# Nanobody design against a Chitinophagaceae periplasmic heavy metal sensor

Target, the periplasmic heavy metal sensor or possibly one domain of it: MGFFQKLLGGNKGGGKMADLLQTLITDLNLDQNQVAKLKEAFQSFKQQRQSIKSTGGDRSQIQQARAQMTQQMMGFLNDQQKQIFAANAAKYDGILHQE

Starting nanobody, numbered sequentially along the chain: QVQLVESGGGLVQAEGSLRLSCLVSGDVPDLLLIGWYRQAPGKQREFVARIILDDFIDYADSVRGRFTISKDNSKKTLYLQMGSLQPEDTAVYYCRLILRGSYWGQGTQVTVSS

In silico complex, binder last:
Amino acid sequence: MGFFQKLLGGNKGGGKMADLLQTLITDLNLDQNQVAKLKEAFQSFKQQRQSIKSTGGDRSQIQQARAQMTQQMMGFLNDQQKQIFAANAAKYDGILHQE
Amino acid sequence: QVQLVESGGGLVQAEGSLRLSCLVSGDVPDLLLIGWYRQAPGKQREFVARIILDDFIDYADSVRGRFTISKDNSKKTLYLQMGSLQPEDTAVYYCRLILRGSYWGQGTQVTVSS
Repeated sequence: MGFFQKLLGGNKGGGKMADLLQTLITDLNLDQNQVAKLKEAFQSFKQQRQSIKSTGGDRSQIQQARAQMTQQMMGFLNDQQKQIFAANAAKYDGILHQE
Repeated sequence: QVQLVESGGGLVQAEGSLRLSCLVSGDVPDLLLIGWYRQAPGKQREFVARIILDDFIDYADSVRGRFTISKDNSKKTLYLQMGSLQPEDTAVYYCRLILRGSYWGQGTQVTVSS
């Protein structure tokens, strides 16, 4: 089993992603069009994750799907938002790796 | 200009039910990141429930199974169906929309008597 009880949200996989998405929208001050594009990127990630899980894929494939979502996001952020994202990258990784 | 107005609060006996509404007015085509918070007297405002990007519905542990969040984008209205209410649910309930910052309503009082 290998749970680390000090990690928040260990059994809340959807909760971790929901926290990340809310944190990104808030930190980057996304407008309505950017939030809609973030929704599209997340839908694509969700479809990839489902396909990977249904074919017995591993964790590295899930990590690649998350990296693709991040690259899609870079496509609609402006330069200031990209700087904020880069400055907070450890925070965002921390949210996803809370267990 | 975006405004949020909560309604549906009131006095209800323990184990009772209430349905809260939050009407969003202004140029907001879709309620993509919206939720409920509450503040009891002398306490900090706390998370209750949220809908994120139409894909996630999250609840605070204290209300999970008793409260249901939903929305109607065509009416620009967020709902909170509250069941099995207890005195500790007594608070001012606020809706919050996150879009280019945060918008908060003025709140609606919920009082649960024993």

Nothing was measured in the lab, so every structure and effect below is a computer prediction.

## The CDR2 and CDR1 contacts

The first mutant changed the binder's phenylalanine 56 to methionine, and computed binding went up. In CDR2, Phe56 had lain against target Gly14, Met17, Ala18, Leu21 and Phe42. Methionine kept all but Gly14, and binder Leu53 also reached Phe42. A flexible hydrophobic chain may have suited this nonpolar patch better than a rigid ring. This mutant became the parent.

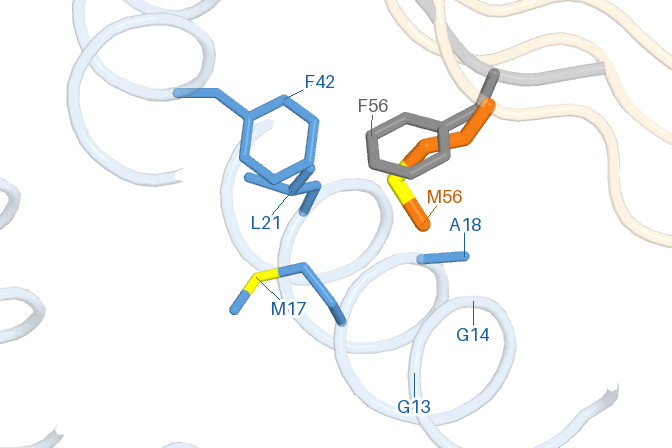
Phenylalanine 56 to methionine near target Met17, Ala18, Leu21 and Phe42, with the old side chain gray, the new one orange and target residues blue. Only one of the repeated predictions is pictured each time, with dashes for its possible hydrogen bonds; the text goes by what most predictions agree on, which may be fewer bonds.

Changing leucine 53 to alanine together with isoleucine 57 to leucine sent computed binding down. Leu53 had rested on target Leu21, Leu38, Lys39 and Phe42, whereas alanine only grazed Val35 and Lys39. The binder shifted, and its Asp55 traded a salt bridge with target Lys46 for one with Lys39. Position 57 had no lasting contact in either form, making lost packing at 53 the likelier cause.

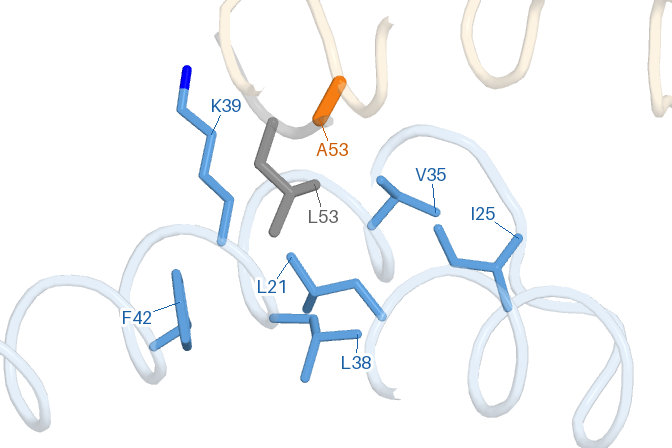
Leucine 53 to alanine near target Leu21, Leu38, Lys39 and Phe42.

With leucine 32 to aspartate, in CDR1, computed binding fell. Leucine had covered target Val35 and Ala36; aspartate kept Val35 and formed a salt bridge with Lys39. That pairing apparently did not repay placing a charge on a nonpolar surface, and binder Leu53 also lost target Leu38.

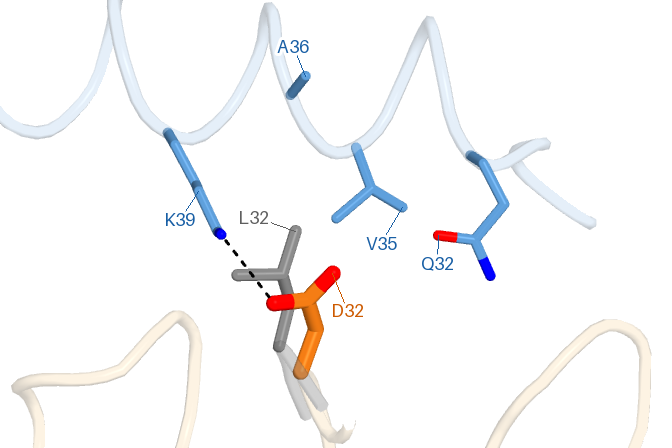
Leucine 32 to aspartate near target Val35, Ala36 and Lys39.

## The CDR2 and CDR3 anchors

Aspartate 55 to glycine, paired with glycine 101 to valine, brought computed binding down sharply. Asp55 had leaned on target Phe42 and formed a salt bridge with Lys46, which glycine scarcely reached. In CDR3, Val101 lost the backbone hydrogen bond from Gly101 to target Asn29. Either loss could have been responsible.

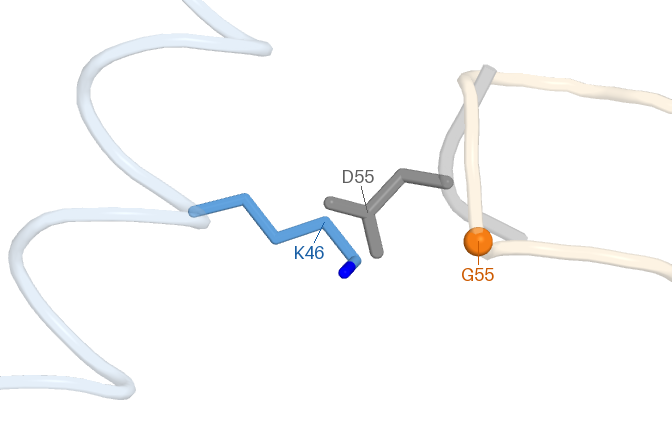
Aspartate 55 to glycine near target Lys46, with the old binder laid onto the new pose.

Computed binding dropped steeply when arginine 100 went to glycine. Arg100 had touched target Asp31 and made a backbone-to-backbone hydrogen bond with Leu30. Glycine kept neither, while binder Leu99 lost target Asp31 and binder Gly101 lost its bond to target Asn29. In this setting, CDR3 seemed to slip from the target's loop.

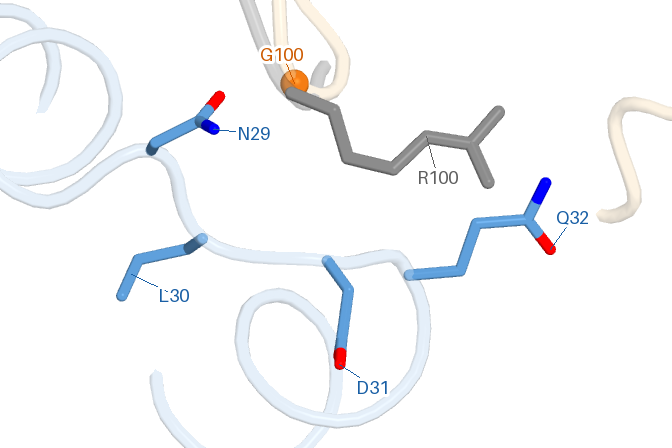
Arginine 100 to glycine near target Asn29, Leu30 and Asp31.

The next mutant combined aspartate 55 to glycine with glycine 101 to asparagine, and computed binding went far down. No reliable pose emerged, so the damage could not be divided between the positions that had held target Lys46 and Asn29.

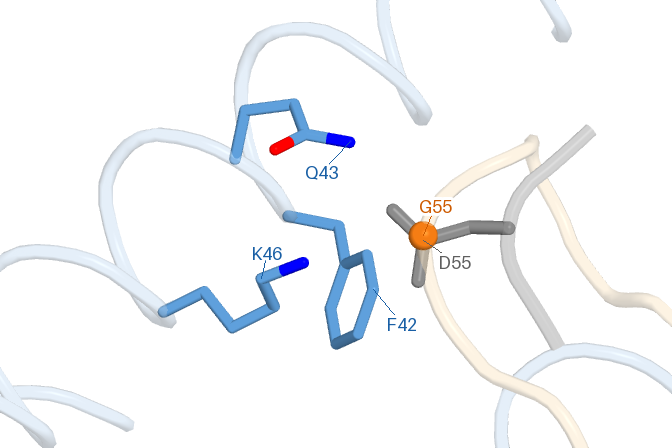
Aspartate 55 to glycine near target Phe42, Gln43 and Lys46.

For isoleucine 52 to leucine, computed binding fell heavily. Ile52 had sat against target Ala18 and Leu21, and the mutant could not be placed with confidence. Since these side chains are isomers, the position of the branch may have mattered, either for fit or for the shape of CDR2.

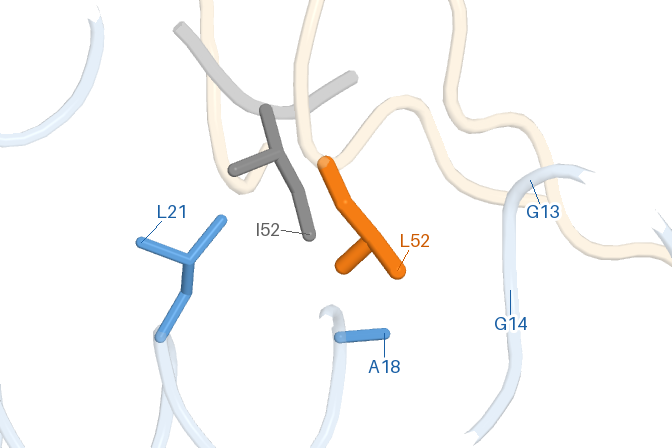
Isoleucine 52 to leucine near target Ala18 and Leu21.

Leucine 99 to valine together with arginine 100 to glycine raised computed binding. Valine kept leucine's contacts with target Asp31 and Gln32, and this time Gly100 held the backbone bond to target Leu30. Binder Asp55 also gained a hydrogen bond to target Gln43. Because Gly100 alone had done so poorly, the shorter, branched valine probably helped the loop keep a suitable shape, though it was never tested alone. Both mutations passed into the parent.

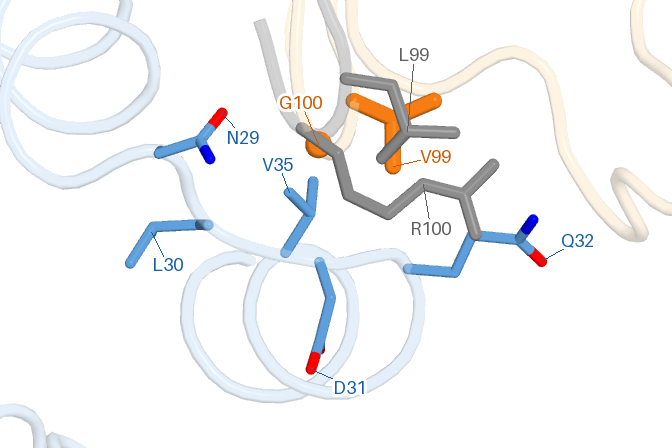
Leucine 99 to valine and arginine 100 to glycine near target Leu30, Asp31 and Gln32.

## The target's Gln22–Ile25 helix and neighboring sites

Mutating leucine 33 to phenylalanine caused a large fall in computed binding. Leu33 had nestled against target Gln22 and Ile25. The mutant gave no dependable pose, perhaps because the ring was too bulky for the space.

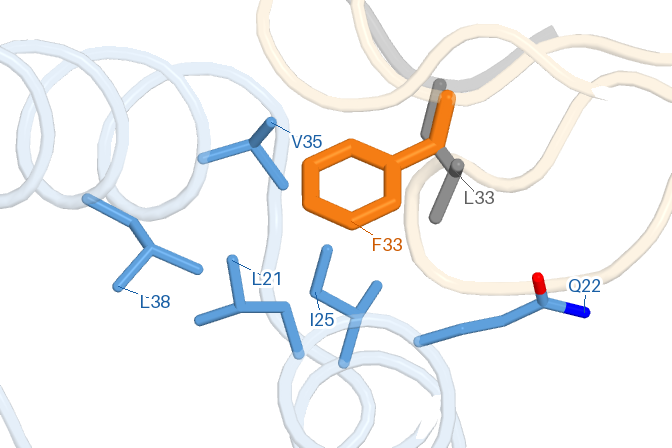
Leucine 33 to phenylalanine near target Gln22 and Ile25.

When leucine 33 to isoleucine was combined with leucine 53 to isoleucine, computed binding plunged. The leucines had covered target Gln22 and Ile25, and Leu38, Lys39 and Phe42, respectively. Hydrophobicity was preserved, which pointed to shape, but the complex was too uncertain to implicate either position.

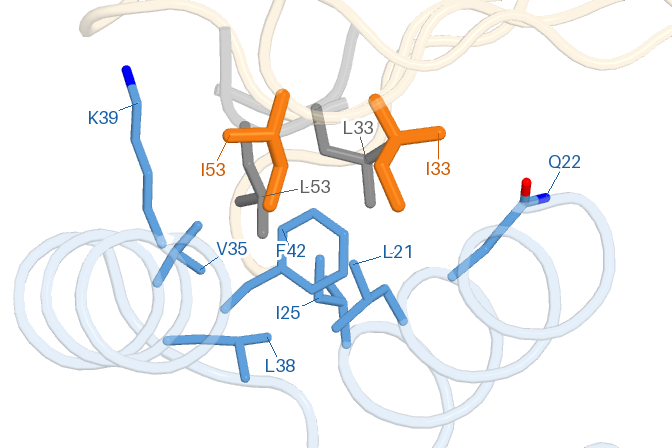
Leucine 33 to isoleucine and leucine 53 to isoleucine near target Gln22, Ile25, Leu38 and Phe42.

Glycine 101 to serine drove computed binding far down. The backbone hydrogen bond to target Asn29 faded to a glancing contact, and binder Val99 lost target Asp31. Together with the valine and asparagine mutants, this suggested that the position needed glycine's small size or backbone freedom.

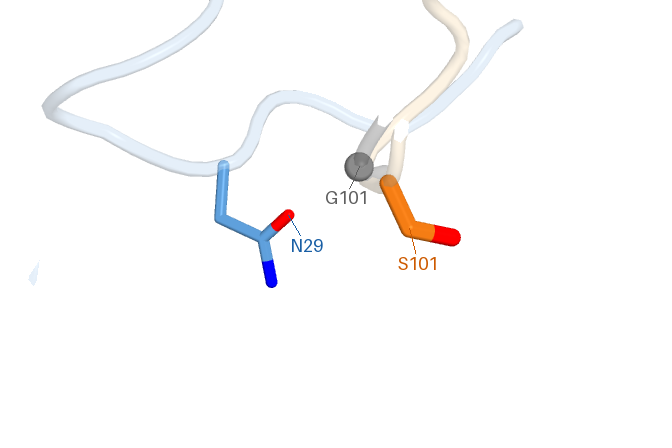
Glycine 101 to serine near target Asn29.

A mutant carrying aspartate 27 to glutamate and isoleucine 98 to valine lowered computed binding. Glu27 lost the backbone hydrogen bond that Asp27 had made to target Gln32. Val98 gave up isoleucine's packing on target Gln22 and only brushed Ile25 and Thr26. Both changes plausibly contributed.

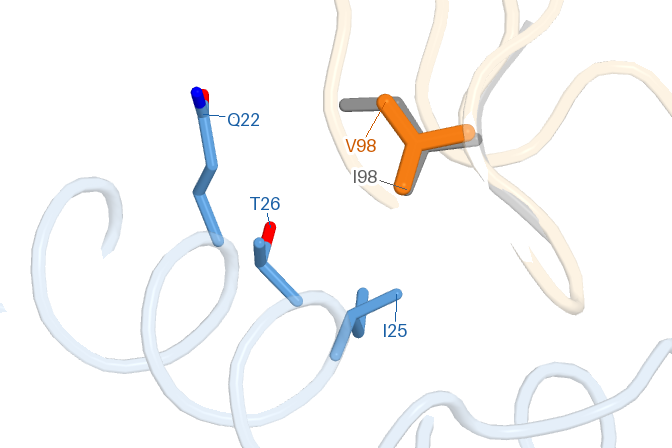
Isoleucine 98 to valine near target Gln22, Ile25 and Thr26.

Computed binding went down drastically with aspartate 55 to arginine. Aspartate had engaged target Phe42, Gln43 and Lys46, and no trustworthy pose remained without it. Arginine would have replaced a salt bridge with a positive charge facing Lys46, a likely source of repulsion.

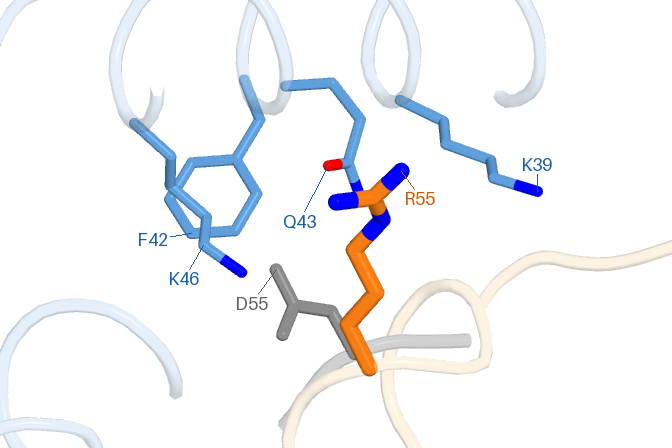
Aspartate 55 to arginine near target Phe42, Gln43 and Lys46, with the mutant laid onto the parent's pose.

## CDR1 and the interface edges

Proline 29 to asparagine, made alongside tyrosine 59 to phenylalanine, moved computed binding up. Proline had simply rested on target Gln32, whereas asparagine hydrogen-bonded to it through backbone and side chain. Tyr59 had lacked a steady contact, and Phe59 made a backbone-to-backbone bond with target Gly13. Their separate contributions were unresolved, and both were carried forward.

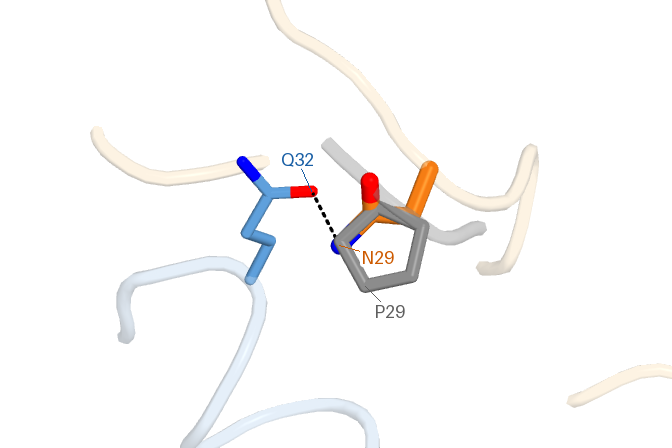
Proline 29 to asparagine near target Gln32.

Changing the binder's asparagine 29 to serine left computed binding essentially level. Serine reproduced the hydrogen bonding to target Gln32, suggesting that either small polar residue could serve. The parent kept asparagine.

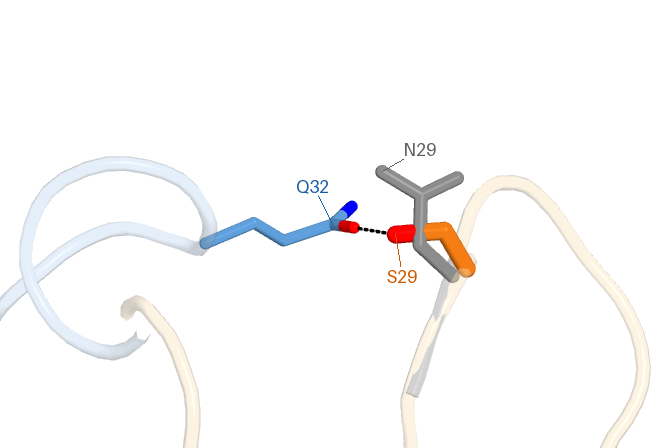
Asparagine 29 to serine near target Gln32.

With leucine 33 to valine, computed binding rose. Valine stayed on target Ile25 but released Gln22, which gained a hydrogen bond from the binder's framework Tyr37 and packing from Ile52. Some contacts were lost, including binder Leu53 on target Leu21. A side chain smaller than leucine, isoleucine or phenylalanine may have given Gln22 room to settle. This mutant became the parent.

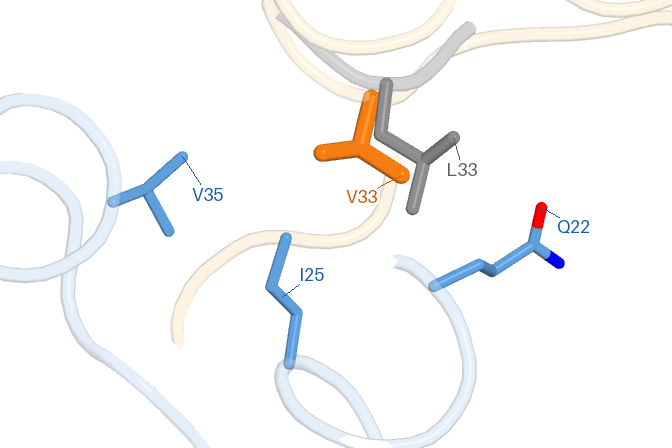
Leucine 33 to valine near target Gln22, Ile25 and Val35.

Phenylalanine 59 to tyrosine with arginine 96 to aspartate took computed binding down. Phe59 had no steady contact in this parent, and tyrosine merely skimmed target Lys12 and Gly13. Aspartate lost Arg96's faint contact with target Gln22, and binder Tyr37 lost its bond to the same glutamine. These small changes did not clearly explain the decline.

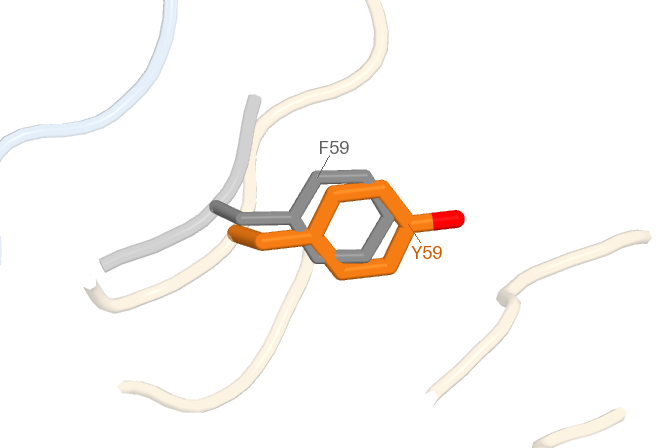
Phenylalanine 59 to tyrosine, with no target residue close enough to be drawn.

## The complete interface

The best design carried Asn29, Val33, Met56, Phe59, Val99 and Gly100. Its computed binding was far above the start's, with a confidently predicted interface.

Final nanobody: QVQLVESGGGLVQAEGSLRLSCLVSGDVNDLLVIGWYRQAPGKQREFVARIILDDMIDFADSVRGRFTISKDNSKKTLYLQMGSLQPEDTAVYYCRLIVGGSYWGQGTQVTVSS

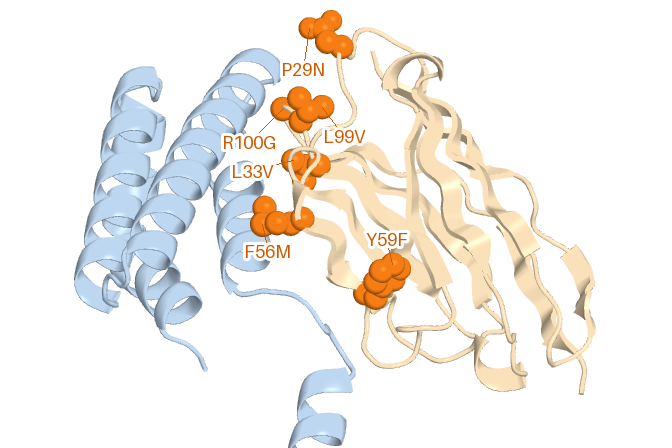
The final complex, with the target pale blue, the binder pale orange and side chains that differ from the start as orange spheres.

The predictions favored closely fitted hydrophobic side chains on the target's helices: binder Met56 on Met17, Ala18 and Phe42, binder Leu53 on Leu38 and Phe42, binder Leu32 on Val35 and Ala36, and binder Val33 on Ile25, with isoleucine retained at binder positions 52 and 98. Around these, binder Asp54 and Asp55 paired with target Lys39 and Lys46, and binder Arg50 with target Asp19, although of these only position 55 was varied.

Near the target's loop, the predictions favored backbone hydrogen bonds from binder Gly100 and Gly101 to target Leu30 and Asn29, and asparagine or serine at binder position 29 facing target Gln32. They disfavored a ring at binder position 33, aspartate at 32, leucine at 52, loss of the acid at 55, any tested side chain at 101, and Gly100 without Val99 beside it.